The target is a DUF493 domain-containing protein from Algiphilus. Its binding site spans a set of largely hydrophobic strand residues, a polar loop and part of a helix, and the binder is a nanobody (VHH). All structures here are models, and the effects on binding are predictions from scoring them, not measurements.

Target sequence: MASDHDRKRSDLQREVADEEVYELPCSVPFKVFLRPDPDAEQRVIDACSRAAGVHLDTERQPSSKGNFVCLRLTLHASRMAQISAVRDAINADSAVIMAL

Starting nanobody: EVQLVESGGGLVKPGGSLRLSCAASGFTISNYVLAWFRQAPGKEREFVSAILWDGDANYADSVKGRFTISRDNAKNSLYLQMNSLRAEDTAVYYCAAVPAGRGGGGWIWDGVWGQGTLVTVSS

Modelled complex:
């Protein structure tokens, strides 16, 4: 996905090709890097659940020095729209350092 | 102008070690999150490790204890020390750099990517 585009993902233009890649239903992982802030962490988790309409499996992984955390979110997706909505929710939150 | 170039890949036997380098040009890495990814044949690109500007690092479970990410801001470079290599570590390894996001901008696929370096772990 990244190799085909010069534009920033802030446009949130998930191509039709995303739908052609996924065989639904499937599990879709997201790694979200944040500063360790329980309120921000919970806010991101809640926003993703609301966006997808389902609970996401979550796992918290601290960093080697403890200055950020990785939230591993797993969406058990049944519709492409759920995947796109979770990506949008992550991208909208200012606490996110990086996501993948 | 903006570039990341990986090097140090090669053929190594199981249990061996390799050190990958990633040199940045056209920008300074000081305020970037840096990361390594890998892609095995027929598989999707997979996260390996990331390092913040202050040296704080995170690792995929499959490489913890075997791989060490590091950065040298003075040399504008990122490194991956790979020890105890296994056949399943065989992949093209990519480095990536992304400015820290504040909502709407922090996705790694929107960052700077290298062209990759091949690591083959085989008897």
């Amino acid at each position: 996905m990244a190799s085909d585009h010069d534009r920033k993902r802030s446009d949130l233009q998930r191509e039709v090709a995303d739908e052609e890649v996924y065989e639904l239903p499937c599990s879709v992982p997201f790694k979200v890097f944040l500063r360790p802030d329980p309120d921000a962490e919970q806010r991101v988790i809640d926003a993703c659940s609301r966006a997808a309409g389902v609970h996401l499996d979550t796992e918290r992984q601290p960093s080697s020095k403890g200055n950020f955390v990785c939230l591993r979110l797993t969406l058990h997706a049944s519709r492409m729209a759920q995947i796109s909505a979770v990506r949008d929710a992550i991208n909208a939150d200012s606490a996110v350092i990086m996501a993948l | 102008e903006v570039q990341l170039v990986e090097s140090g890949g090669g053929l190594v036997k199981p249990g061996g070690s390799l050190r990958l380098s990633c040199a940045a040009s056209g920008f300074t890495i000081s305020n970037y999150v840096l990361a390594w990814f890998r892609q095995a044949p027929g598989k999707e690109r997979e996260f390996v490790s990331a390092i913040l500007w202050d040296g704080d690092a995170n690792y995929a479970d499959s490489v913890k204890g075997r791989f060490t990410i590091s950065r040298d801001n003075a040399k504008n470079s990122l490194y991956l020390q790979m020890n105890s290599l296994r056949a399943e570590d065989t992949a093209v390894y990519y480095c990536a750099a992304v400015p820290a996001g504040r909502g709407g901008g922090g996705w790694i696929w929107d960052g700077v990517w290298g062209q990759g370096t091949l690591v083959t772990v085989s008897s």

Numbering is sequential along each chain and follows no antibody scheme. At the start, the nanobody's CDR2 lies against target Phe33, Phe68 and the Ser63 to Asn67 loop. CDR3 follows the target's last strand, Ile97 to Leu100, and reaches the helix bearing Arg87, Ile90 and Asn91. Each variant is made from, and compared with, the working design, meaning the best one so far.

## Variant 1: positions 58 and 109

With Asn58Tyr in CDR2 and Trp109Glu in CDR3, predicted affinity increases greatly. Asn58 touches only target Phe33 and Phe68, whereas tyrosine also reaches Gln61 and Cys70 and hydrogen bonds to Arg72. Position 109 trades packing against target Leu100 for a salt bridge with Arg87, and binder Asp61 loses its hydrogen bond to target Gln61. This comparison cannot divide the credit between the swaps. Both enter the working design.

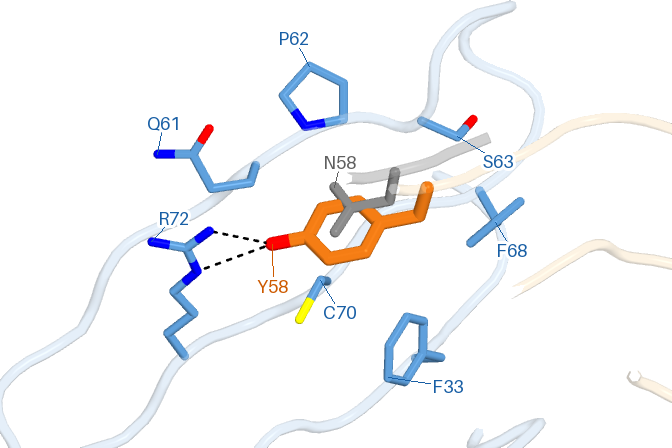
Asn58Tyr among target Phe33, Gln61, Phe68, Cys70 and Arg72, with the old side chain gray, the new one orange and target residues blue. Each close-up shows one of several predicted models, with close polar atoms joined by dashes; the text follows the consensus of the predictions, so the two can differ.

## Variant 2: position 58

Tyr58Arg scores far below the working design. Of the tyrosine's target partners, arginine keeps only Phe68. The nanobody shifts, separating its Trp53 from target Ile97 and breaking a salt bridge between its Asp61 and target Arg72. A flexible, positive side chain is probably a poor match for a hydrophobic patch bordered by another arginine.

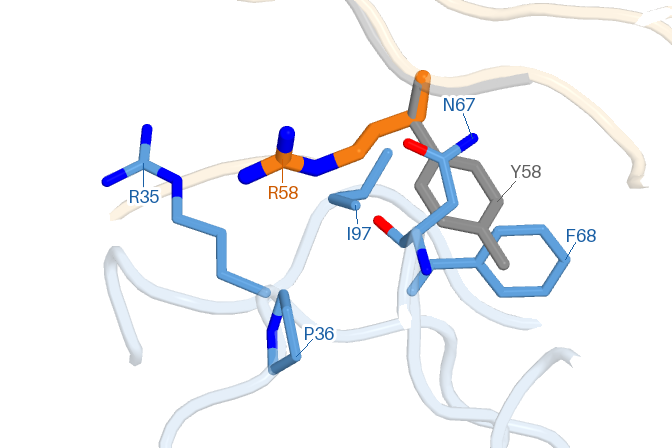
Tyr58Arg, with the old binder laid onto the new pose, and target Arg35, Asn67, Phe68 and Ile97.

## Variant 3: position 58

Tyr58Glu is predicted to diminish binding. Glutamate forms a salt bridge with target Arg72 and still touches Phe33, but gives up Gln61, Phe68 and Cys70. Binder Asp54 and Asp56 gain hydrogen bonds to the target loop. These polar gains apparently cannot replace the ring's broad packing, and tyrosine stays.

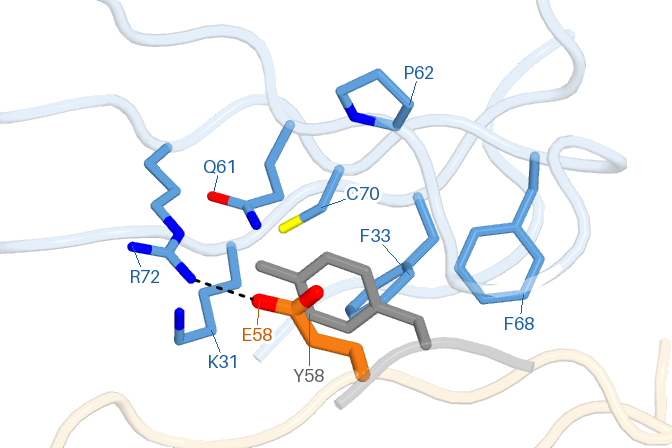
Tyr58Glu with target Phe33, Gln61, Phe68, Cys70 and Arg72.

## Variant 4: position 56

After Asp56Glu in CDR2, computed binding goes down sharply. Aspartate hydrogen bonds to target Ser63 and to the backbone from Ser64 through Asn67. Glutamate, one carbon longer, loses the bonds to Ser64 and Asn67. The nanobody also moves, drawing its Tyr58 away from target Gln61 and Phe68, and its Phe47 from target Phe33. Since the charge is the same, the loop seems to select for side-chain length.

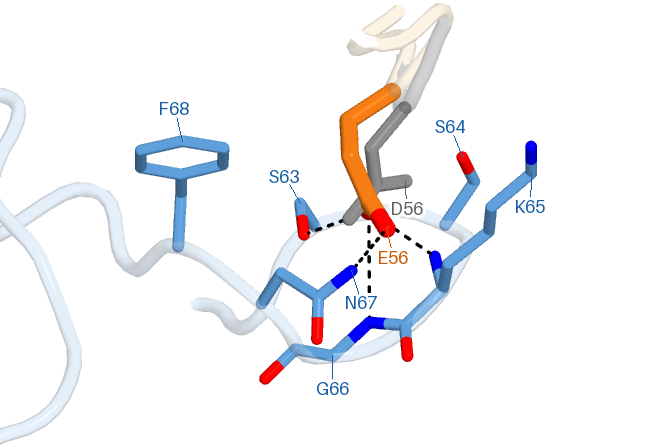
Asp56Glu beside the target loop from Ser63 to Phe68.

## Variant 5: position 109

Glu109Lys leaves predicted affinity about the same. The salt bridge with target Arg87 disappears, lysine finds no lasting partner, and binder Tyr58 loses its hydrogen bond to target Arg72. Neither interaction appears essential, perhaps because water competes well for these polar groups. The working design keeps Glu109.

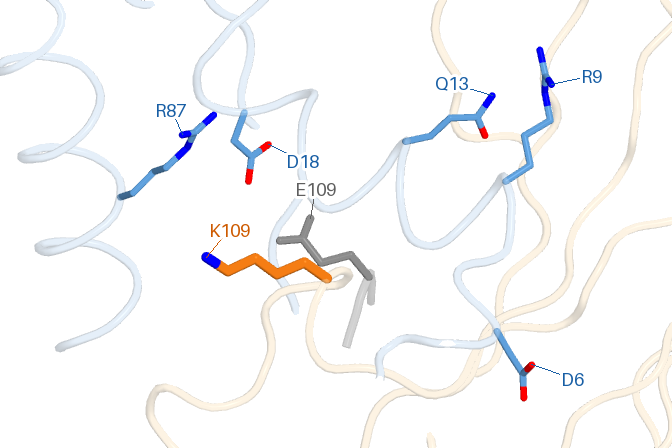
Glu109Lys with target Asp6, Arg9, Gln13, Asp18 and Arg87.

## Variant 6: positions 58 and 109

The pair Tyr58Ser and Glu109Arg is far inferior by the score. Serine retains only the contact with target Phe68, while arginine puts a positive charge near target Arg87 in place of the salt bridge. The binder settles differently, and its Asp61 parts from target Arg72. Lost packing would fit the other results at position 58, but repulsion may contribute too. Neither swap is kept.

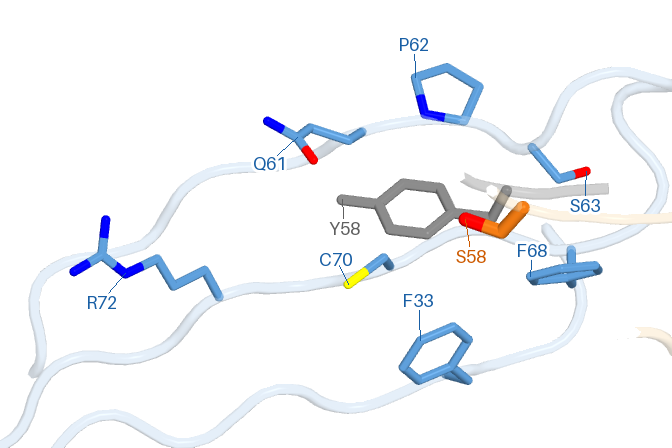
Tyr58Ser with target Phe33, Gln61, Phe68, Cys70 and Arg72.

## Variant 7: position 108

With Ile108Trp in CDR3, predicted affinity decreases. Both residues rest against target Met98 and Leu100 and share a backbone hydrogen bond with Ala99. However, binder Val98 loses contact with target Met98. The bulky indole adds no partners and may disturb the neighboring packing, so isoleucine remains.

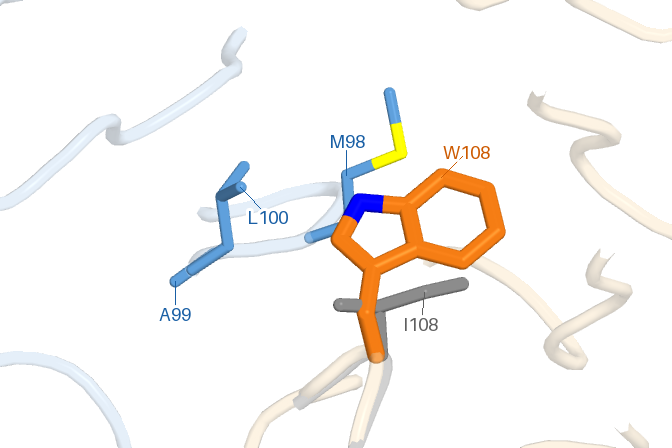
Ile108Trp, with the old binder laid onto the new pose, beside target Met98, Ala99 and Leu100.

## Variant 8: position 106

Gly106Thr in CDR3 is predicted to boost binding. Glycine and threonine make the same backbone hydrogen bond to target Ala99, so the contacts do not explain the gain. One possibility is that a beta-branched residue favors the extended shape needed to pair with a strand. Thr106 joins the working design.

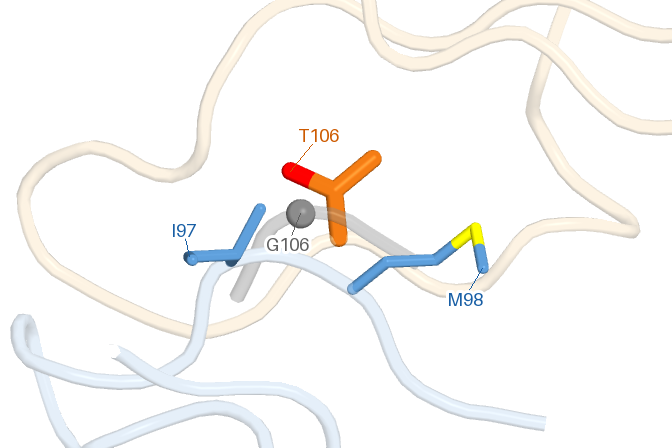
Gly106Thr with target Ile97 and Met98.

## Variant 9: position 107

Trp107Phe, also in CDR3, scores below the working design. Either ring contacts target Phe30, Arg87, Ile90, Asn91, Ala99 and Leu100, but with phenylalanine, binder Ile108 no longer reaches target Leu100. The larger indole probably fills the space between helix and strand more completely. Tryptophan is retained.

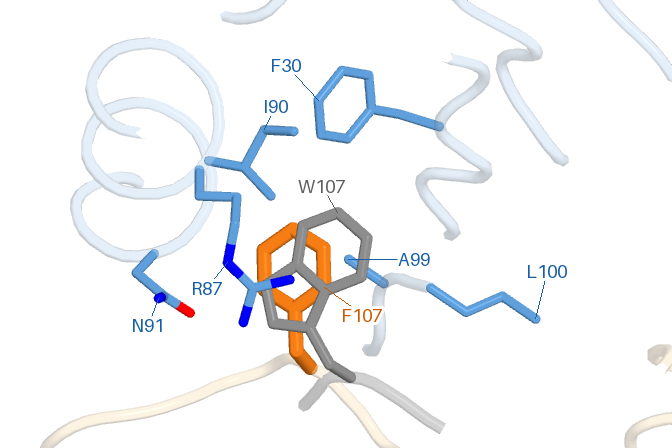
Trp107Phe among target Phe30, Arg87, Ile90, Asn91, Ala99 and Leu100.

## Variant 10: position 100

With Ala100Leu in the binder's CDR3, computed binding goes down. Alanine only grazes target Ile97, and leucine makes no persistent contact, although binder Trp53 gains one with target Arg35. The contacts offer no clear cause for the decline. The swap is dropped.

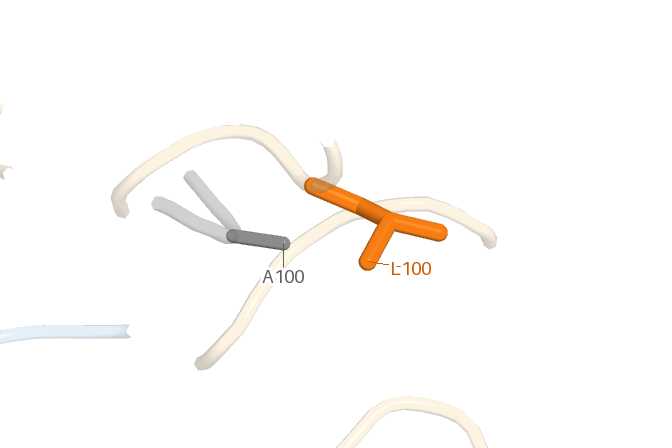
Ala100Leu, with no target residue near enough to be drawn.

## Variant 11: position 58

Tyr58Leu is predicted to diminish binding greatly. Leucine touches target Phe33, Gln61, Phe68 and Cys70, as tyrosine does, and adds Ser63, but cannot hydrogen bond to Arg72. The nanobody repositions, gaining hydrogen bonds elsewhere while losing a salt bridge from its Asp54 to target Arg35. Because variant 5 tolerates losing the Arg72 hydrogen bond, the flat ring's shape may be what leucine chiefly lacks. Tyrosine stays.

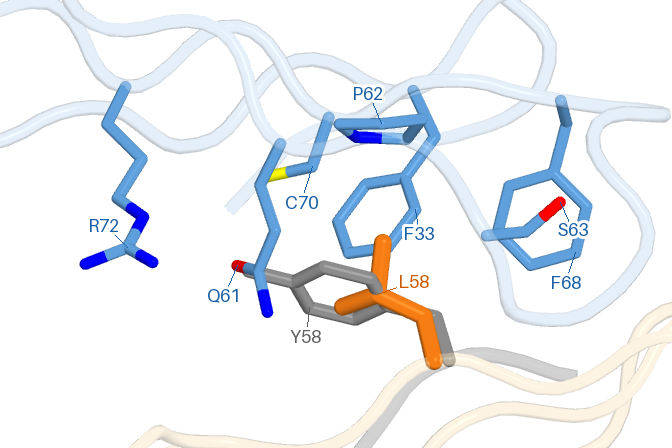
Tyr58Leu with target Phe33, Gln61, Ser63, Phe68, Cys70 and Arg72.

## Variant 12: position 110

Asp110Thr in CDR3 scores about level with the working design. Neither residue holds a stable contact with the target, which probably explains why removing the charge matters little. Asp110 remains.

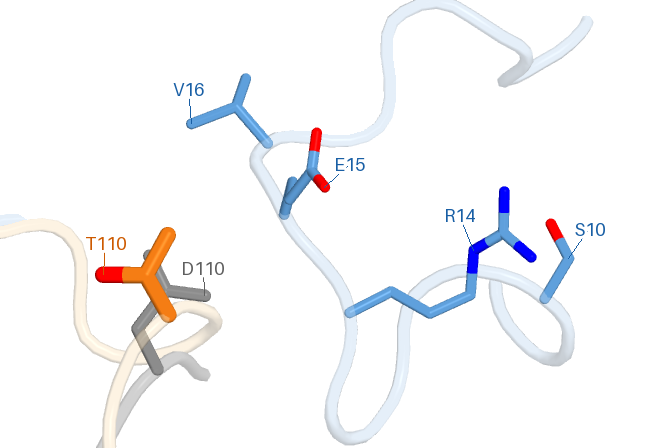
Asp110Thr with target Ser10, Arg14, Glu15 and Val16.

## Variant 13: position 52

Leu52Phe in CDR2 is superior by the score. Leucine touches target Phe68 alone, while phenylalanine spans Phe33 and Phe68. As the pose adjusts, binder Trp53 and Asp54 also meet target Phe68, and Asp54 trades its salt bridge with target Arg35 for a hydrogen bond to Asn67. Binder Phe47 and Tyr58 lose target Phe33 and Phe68, respectively. The rearranged aromatic cluster seems to outweigh these losses, and Phe52 is carried forward.

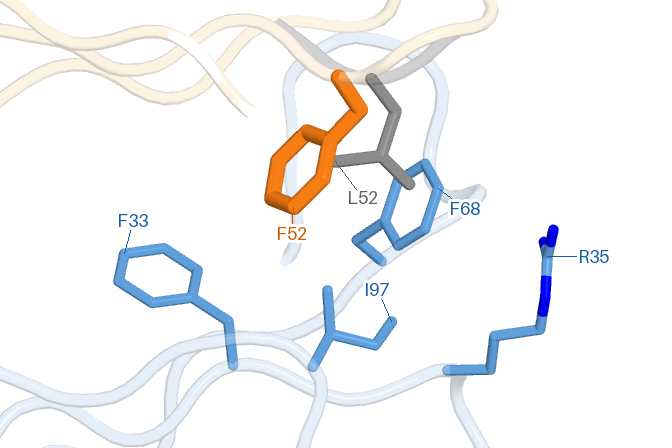
Leu52Phe with target Phe33, Arg35, Phe68 and Ile97.

## Variant 14: position 104

Gly104Pro in CDR3 leaves computed binding essentially unchanged. Glycine brushes target Asn91, Asp93, Ser94 and Val96, whereas proline has no regular partner. The binder shifts and loses the backbone hydrogen bond from its Gly105 to target Asn91, suggesting that this stretch contributes little. Glycine is kept.

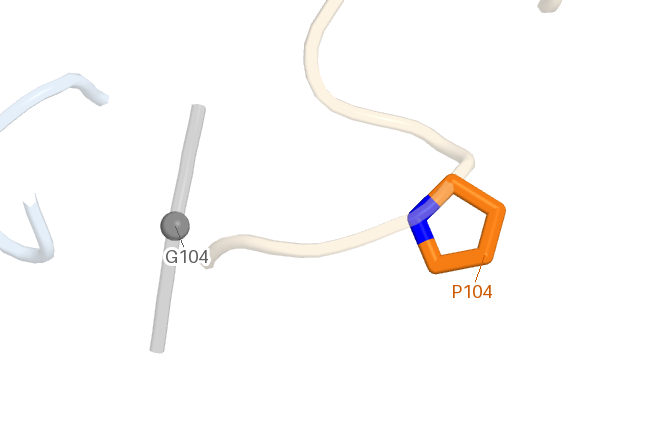
Gly104Pro, with the old binder laid onto the new pose and no target residue close enough to draw.

## Variant 15: position 103

Gly103Tyr, next door in CDR3, makes no appreciable difference to predicted affinity. Glycine's faint contact with target Ser94 goes, and tyrosine establishes no steady one in its place. An aromatic ring apparently adds little without a surface to lie against. The working design is unchanged.

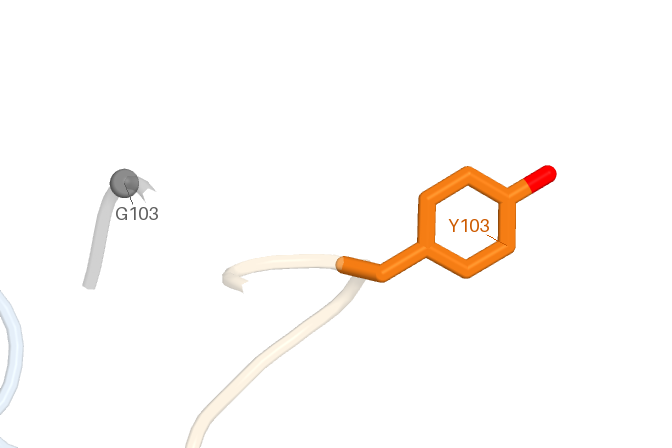
Gly103Tyr, with the old binder laid onto the new pose and no target residue within drawing range.

## Variant 16: position 50

With Ala50Trp in CDR2, predicted affinity decreases steeply. Tryptophan packs against target Met98, which alanine only skims, and the backbone hydrogen bond from binder Gly105 to target Asn91 is lost. Variant 14 loses that bond at no evident cost, so crowding by the large ring is a likelier cause, though the contacts do not establish it. Alanine stays.

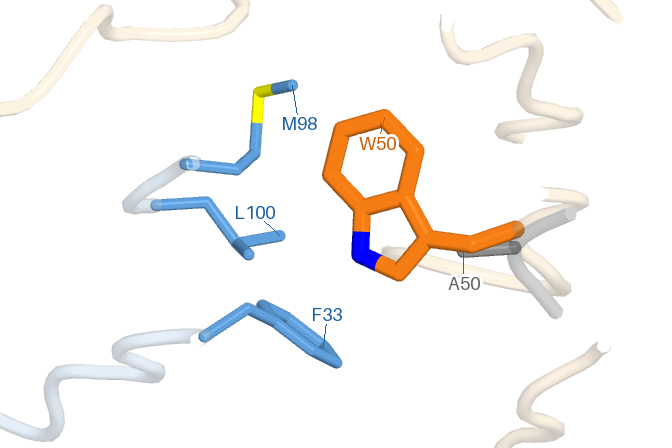
Ala50Trp with target Phe33, Met98 and Leu100.

## The resulting design

The best design overall carries Leu52Phe, Asn58Tyr, Gly106Thr and Trp109Glu. It scores far above the starting nanobody, and its interface is predicted with confidence.

Final sequence: EVQLVESGGGLVKPGGSLRLSCAASGFTISNYVLAWFRQAPGKEREFVSAIFWDGDAYYADSVKGRFTISRDNAKNSLYLQMNSLRAEDTAVYYCAAVPAGRGGGTWIEDGVWGQGTLVTVSS

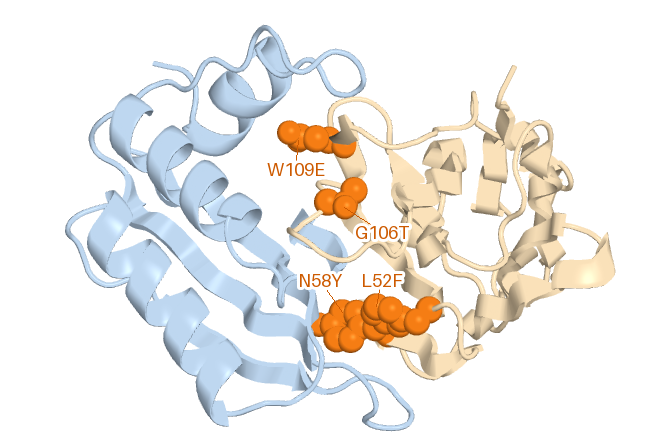
The whole final complex, with the target pale blue, the binder pale orange and the side chains that differ from the start as orange spheres.

## What this target wants from a binder

In CDR2, the predictions favor aromatic rings over the target's Phe33 and Phe68 patch: phenylalanine at binder position 52 and tyrosine at 58, where arginine, glutamate and leucine all score lower. At position 56 they favor the short aspartate, which hydrogen bonds along the target loop's backbone.

In CDR3, the favored arrangement pairs with the backbone of target Ala99 through threonine at 106 and isoleucine at 108. Between them, tryptophan at 107 lies against the target's helix and strands. Binder positions 103, 104, 109 and 110 tolerate the single swaps tried, and even the salt bridge from 109 appears optional.

The predictions argue against lengthening binder Asp56, shrinking Trp107, removing the Tyr58 ring or adding bulk at binder positions 50, 100 and 108. Overall, they appear to favor a close match in shape over extra size or an added charge pair.